Side-chain replacements in a minibinder against cobalamin adenosyltransferase

The target was cobalamin adenosyltransferase from the bacterial candidate phyla.

Target sequence: MKEKVDYSKIKKALEASEKKAAELGIAVSTAIVDQYGDLVGFSRMEGAIKISPKFAISKAYTAGTIGMATADMAAYAGEGKPYQGMTDLFGGELTVIAGGLPVKDGNKLVGGVGVGGSSDVSQDVECAQAALAVLS

Starting binder sequence: SFPMFDPDAPPTPSETVAALRALRELAFEQGGQSRVESFANSPFAREKRRAVESSPEATEEDRRRLREIF

Predicted starting complex, target first:
Amino acid sequence: MKEKVDYSKIKKALEASEKKAAELGIAVSTAIVDQYGDLVGFSRMEGAIKISPKFAISKAYTAGTIGMATADMAAYAGEGKPYQGMTDLFGGELTVIAGGLPVKDGNKLVGGVGVGGSSDVSQDVECAQAALAVLS
Amino acid sequence: SFPMFDPDAPPTPSETVAALRALRELAFEQGGQSRVESFANSPFAREKRRAVESSPEATEEDRRRLREIF
């Protein structure tokens, strides 16, 4: 199914993110959304900071609906950029904070993954990449 | 999907209209006409609408497409 969620694969992707986080010595929350931006997978490691669930979900939603890595969104909608303020749309569901990656099947956007929890957002991206590798 | 314009250049009226249309389509996909109306009334959409309406570089096609969004 490309249009149906494969929960076994979702679980393995969450586990891959958590494994990468453990290797980095951090604790994260990981979120996965489907092609409609709806949450279909979520995990929060023990010790993940209080805000990490909201960051993970926002990053996954943004990447899964806009179709762009959230790090790349900052070039368009970050502070001082022409589309600054776009992140206020949809009740604040969008973010330009790195750690969200689109999930694609060929050229088709089919979802997104987001990770939050590190003060170094490149680590959030690494965890999201580990999950993405399973989902791809 | 969201248009991929050069982020280091000021957006043209055509690029602004394309971005607004993509966001309107996303709003409709996420919550139908109700979400579209929330988008259209947002400070972001209003600001970009005014930017296109006031631009001497906006073509009649840009203005037509803008009217279709709002």

All structures and effects described here are model-based predictions, and none was tested experimentally.

Following Lys48Asp in the binder, predicted binding was reduced relative to the starting design, which served as the reference until something improved on it. Lys48, in helix 3, had hydrogen-bonded to the backbone of target Pro82 and rested against Tyr83. The variant could not be placed reliably on the target. A short, negative aspartate cannot donate that hydrogen bond, which may explain the loss.

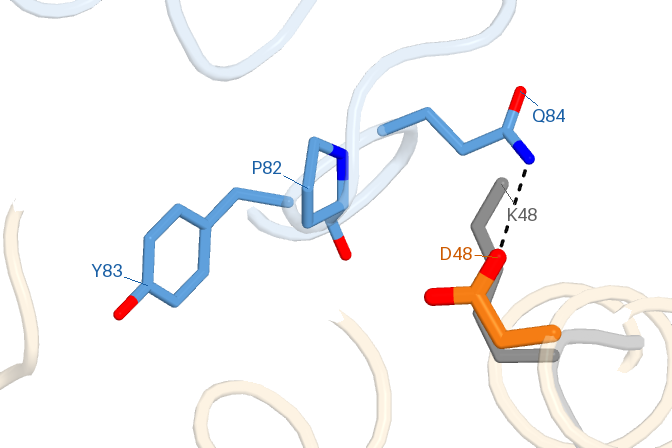
Lys48Asp beside target Pro82, Tyr83 and Gln84, with the old side chain in gray, the new one in orange and target residues in blue. Each close-up shows one of several predicted models, with close polar atoms joined by dashes; some don't hold up in repeat predictions, and the text doesn't count them.

For binding to the target, Glu15Ala was predicted to be neutral. In helix 1, the glutamate had only grazed target Tyr83, and the alanine only grazed Pro82. Some contacts elsewhere came and went, but neither side chain seemed to contribute much, and Glu15 stayed.

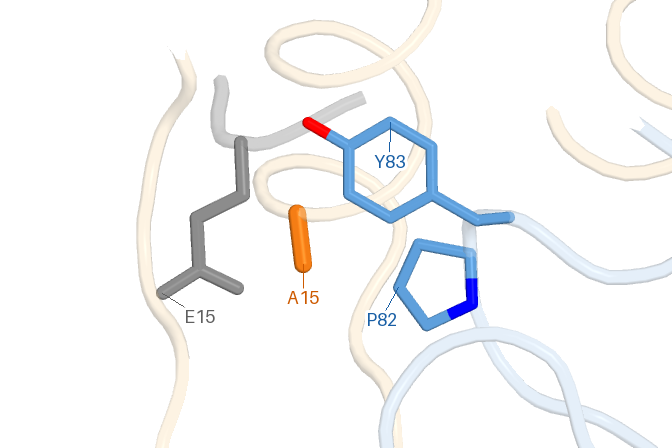
Glu15Ala with target Pro82 and Tyr83.

The Glu15Arg + Phe44Leu variant was expected to bind more weakly than the reference. Phe44, in helix 3, had covered target Tyr83, Gly85, Met86 and Leu89, and the variant gave no dependable bound structure. Leucine may have covered that surface less well, but the charge reversal at binder position 15 could also have mattered. Neither replacement was kept.

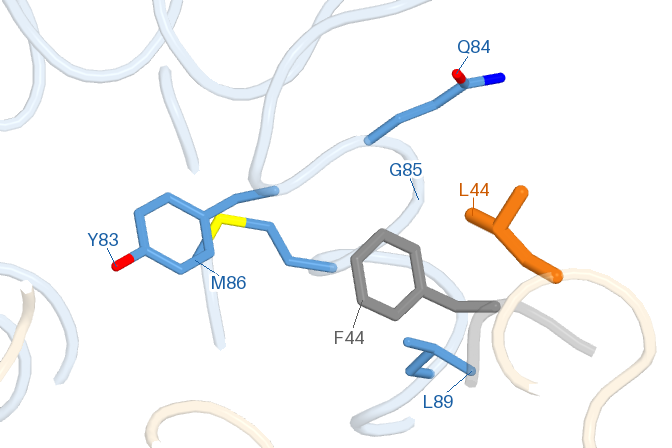
Phe44Leu with target Tyr83, Gln84, Gly85, Met86 and Leu89.

Following Asp8Glu + Leu23Lys, modelled binding was reduced. The binder's loop residue Asp8 had made no lasting contact, whereas Leu23 in helix 1 had sat against target Met86 and Leu89. How the variant would sit was uncertain, and it was dropped. Burying a charge among hydrophobic side chains is costly, so lysine was the likelier cause, though it was not tried alone.

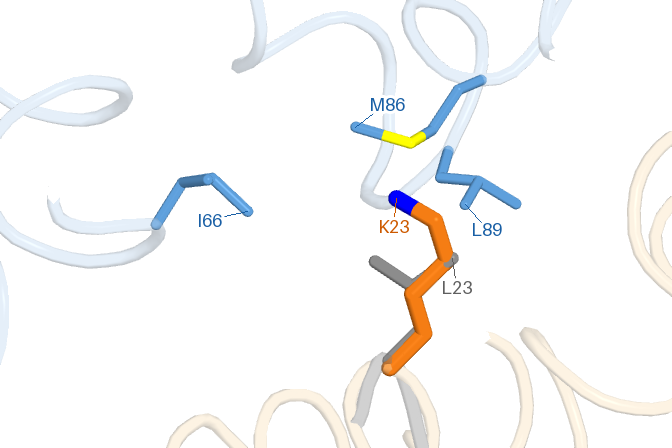
Leu23Lys laid onto the earlier design's pose, with target Ile66, Met86 and Leu89.

For computed binding, Gln30Tyr was neutral. Gln30, in helix 1, had touched target Tyr61 and hydrogen-bonded to both it and the backbone of Tyr36. The tyrosine lay against target Phe90 and Glu93 instead. New packing apparently made up for the lost hydrogen bonds, and the reference was unchanged.

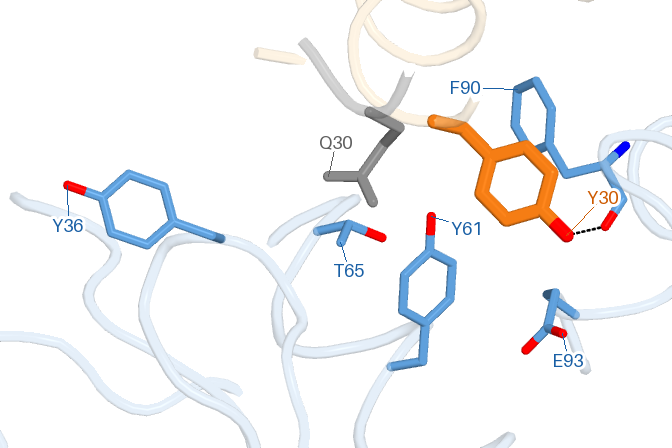
Gln30Tyr with target Tyr36, Tyr61, Thr65, Phe90 and Glu93.

The Leu23Phe variant was predicted to bind more strongly than the reference, and took its place. Phenylalanine kept leucine's contacts with target Met86 and Leu89 and also reached Ile66 and Tyr83, so the larger ring probably filled this hydrophobic patch better. Elsewhere, binder Pro3 gained a backbone hydrogen bond to target Tyr83, and binder Asp8 a salt bridge to Lys81. Binder Phe2 and Lys48 lost their packing against Met86 and Tyr83, respectively.

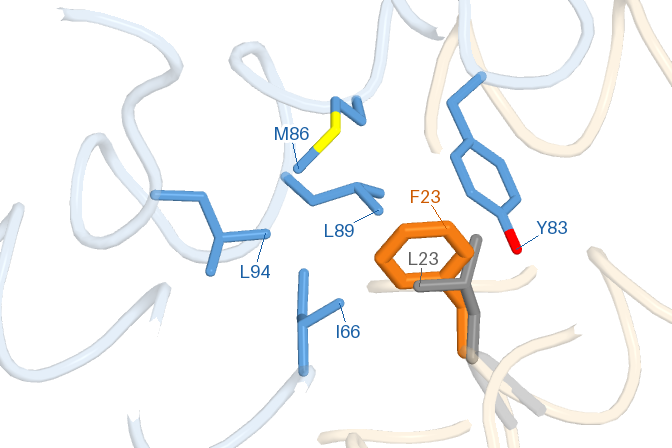
Leu23Phe among target Ile66, Tyr83, Met86, Leu89 and Leu94.

Following Met4Phe + Arg35Lys, predicted binding was essentially unaltered, and the pair was not kept. In the binder's N-terminal loop, Phe4 lay on target Met68 as methionine had. In helix 2, Lys35 retained arginine's contact with target Phe90 but lost the salt bridge to Glu93. Either that bridge was worth little or the two replacements offset each other.

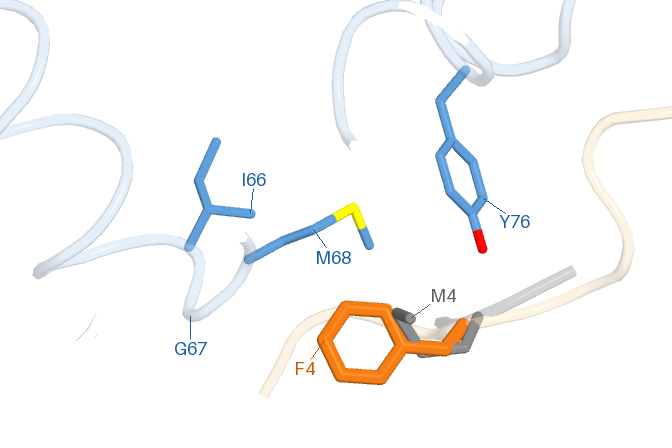
Met4Phe with target Ile66, Gly67, Met68 and Tyr76.

For binding to the target, Phe44Val was predicted to be detrimental. The ring had spanned target Tyr83, Gln84, Gly85, Met86 and Leu89, while valine reached only Gly85. Despite some new packing elsewhere, binder Asp8 lost its salt bridge and Gln30 its hydrogen bond to the target backbone. Reduced coverage and these indirect changes may both have contributed, and Phe44 stayed.

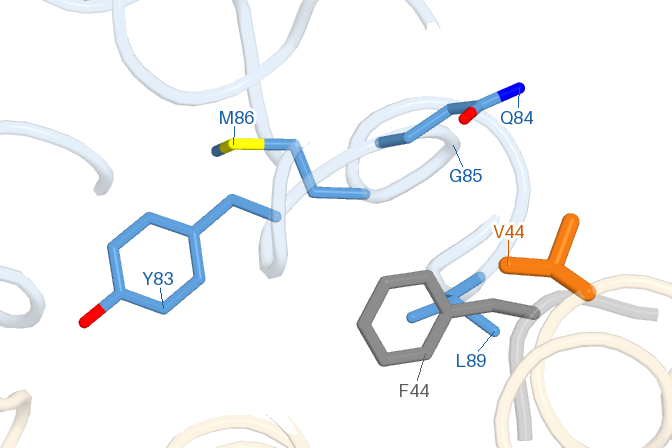
Phe44Val with target Tyr83, Gln84, Gly85, Met86 and Leu89.

The Glu60Pro variant was expected to bind on par with the reference. This helix 4 position had no persistent contact with the target before or after. Proline often disturbs helices, but any such effect did not show in the outcome. It was not adopted.

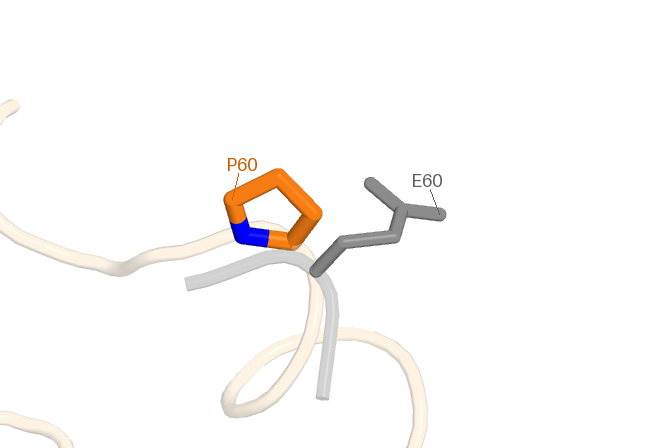
Glu60Pro, with no target residue close enough to be drawn.

Following Arg35Gln, computed binding was about the same, so arginine stayed. Like lysine before it, glutamine held on to target Phe90 without bridging to Glu93. This suggested that the salt bridge was dispensable, and that the aliphatic stem of any of the three side chains could serve against the ring.

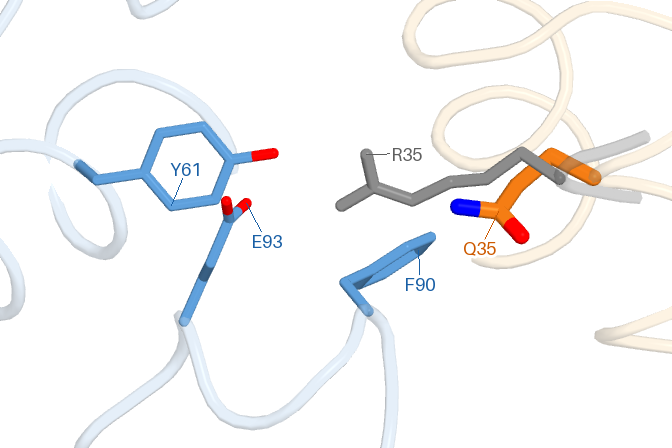
Arg35Gln with target Tyr61, Phe90 and Glu93.

For predicted binding, Ala19Ile + Ala51Arg was beneficial, and both joined Phe23 in the reference. In helix 1, Ala19 had touched only target Tyr83, whereas isoleucine also reached Pro82. Position 51, in helix 3, made no stable contact as either residue. Binder Phe2 gained target Thr65, and Met4 gained Met73 and Tyr76, while binder Phe5, Pro7 and Phe23 lost Tyr83, Ala75 and Met86, respectively. Extra hydrophobic packing by Ile19 was a plausible explanation, but the two replacements were not separated.

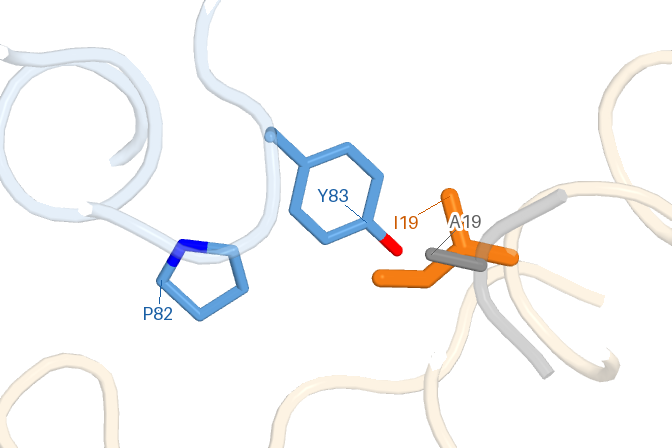
Ala19Ile with target Pro82 and Tyr83.

The Pro11Trp + Phe23His variant was predicted to bind far more weakly than the reference and was discarded. The binder's loop residue Pro11 had rested on target Pro82, and Phe23 on Ile66, Tyr83, Leu89 and Leu94. No trustworthy arrangement emerged for the variant. A polar histidine probably suited the hydrophobic patch poorly, consistent with the earlier lysine design, although the bulky tryptophan could also have disrupted the loop.

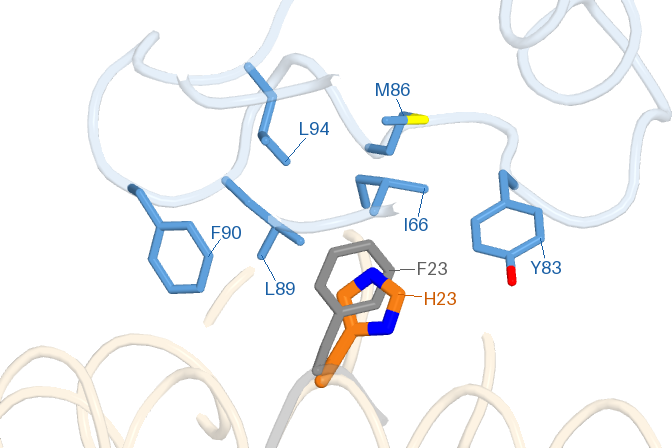
Phe23His laid onto the earlier design's pose, with target Ile66, Tyr83, Met86, Leu89, Phe90 and Leu94.

Following Phe5Pro, modelled binding was enhanced, and this design became the reference. Phe5 had made a backbone hydrogen bond to target Tyr76. Proline instead nestled against target Pro82, and binder Glu29 picked up a contact with Tyr36. Besides the new packing, proline's restricted backbone may have helped hold the N-terminal loop in its bound shape.

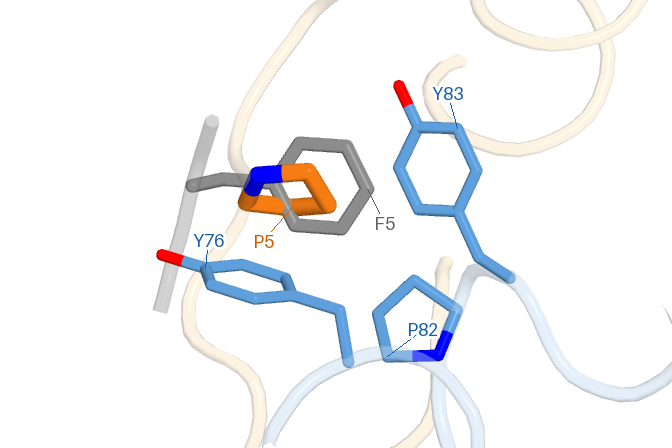
Phe5Pro with target Tyr76, Pro82 and Tyr83.

For binding in this new background, Phe44Val was predicted to be neutral. Phenylalanine had contacted target Gln84, Gly85, Met86 and Leu89, and valine kept Gly85 and, this time, Leu89. Binder Leu26 gained target Phe90, while Glu29 lost Tyr36 and Arg35 lost a hydrogen bond to Tyr61. The replacements adopted since the earlier attempt may have made the interface less dependent on this ring, a reminder that an outcome depends on its background. Phe44 was retained.

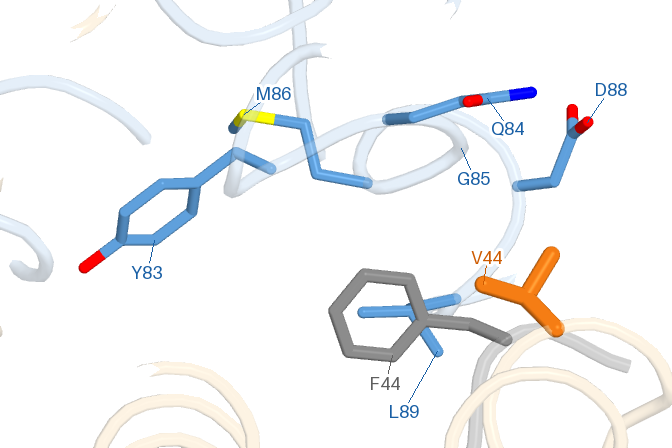
Phe44Val with target Tyr83, Gln84, Gly85, Met86, Asp88 and Leu89.

The Ile19Gln variant was expected to show much weaker binding than the reference. Glutamine still touched target Tyr83, but traded isoleucine's packing against Pro82 for a hydrogen bond to its backbone. Binder Phe23 also lost target Leu94, and Arg35 its bond to Tyr61. A nonpolar fit seemed to be worth more here than a hydrogen bond, perhaps because an amide must shed water to enter the interface. Ile19 stayed.

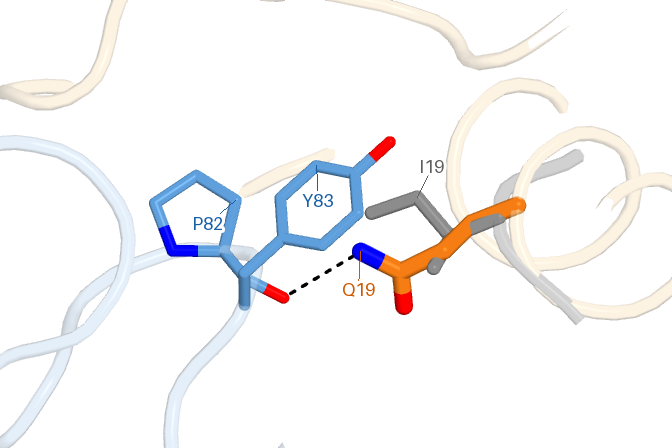
Ile19Gln with target Pro82 and Tyr83.

Following Glu47Met, predicted binding was practically unchanged. The helix 3 glutamate had made no consistent contact, and methionine merely brushed target Gln84, probably too lightly to matter. It was not carried forward.

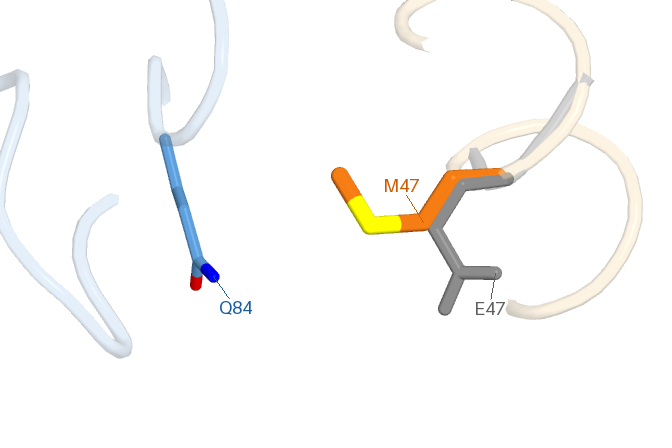
Glu47Met with target Gln84.

For computed binding, Phe2Ile was strongly detrimental. In the N-terminal loop, Phe2 had lain across target Thr65, Ile66 and Tyr83, and isoleucine no longer reached Thr65. Binder Phe23, Glu29 and Phe39 also lost target Leu94, Tyr36 and Leu89, respectively. The modest local change hardly explained so large a drop, but the distant losses hinted that the ring helped seat the whole binder.

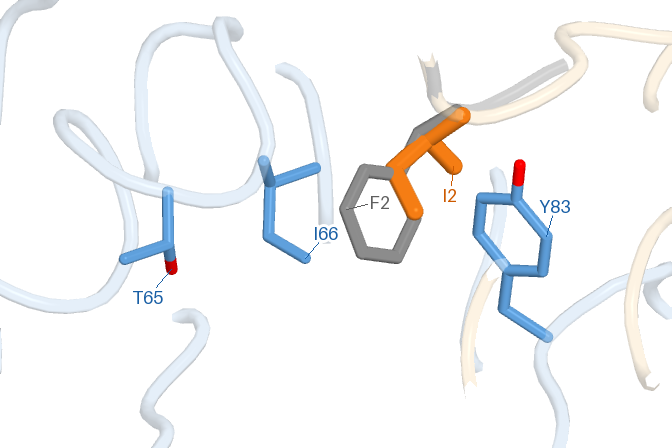
Phe2Ile with target Thr65, Ile66 and Tyr83.

The best design overall carried Phe5Pro + Ala19Ile + Leu23Phe + Ala51Arg. It was predicted to bind far better than the starting design, and its interface was modelled with confidence.

Final binder sequence: SFPMPDPDAPPTPSETVAILRAFRELAFEQGGQSRVESFANSPFAREKRRRVESSPEATEEDRRRLREIF

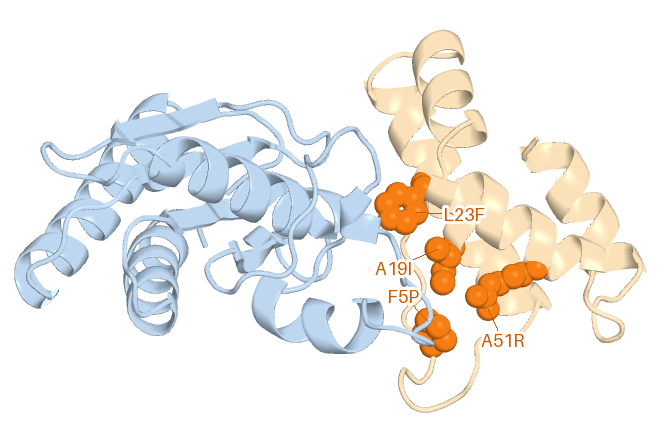
The whole final complex, with the target in pale blue, the binder in pale orange and the side chains that differ from the start as orange spheres.

Taken together, the predictions favored a binder that covers target Pro82, Tyr83 and the neighboring hydrophobic surface of Ile66, Leu89 and Leu94 with well-fitting nonpolar side chains. On the binder, that meant phenylalanine at positions 2 and 23, isoleucine at 19 and proline at 5, with Lys48 supplying a hydrogen bond to the target backbone. Phenylalanine was the safer choice at 44, since valine was tolerated only in the later background. Binder positions 30 and 35 accepted other side chains that preserved some packing, and single replacements at 15, 47 and 60 made little difference. The predictions argued against aspartate at 48, isoleucine at 2 and glutamine at 19 and, on the less direct evidence of paired replacements, against polar or charged residues at 23.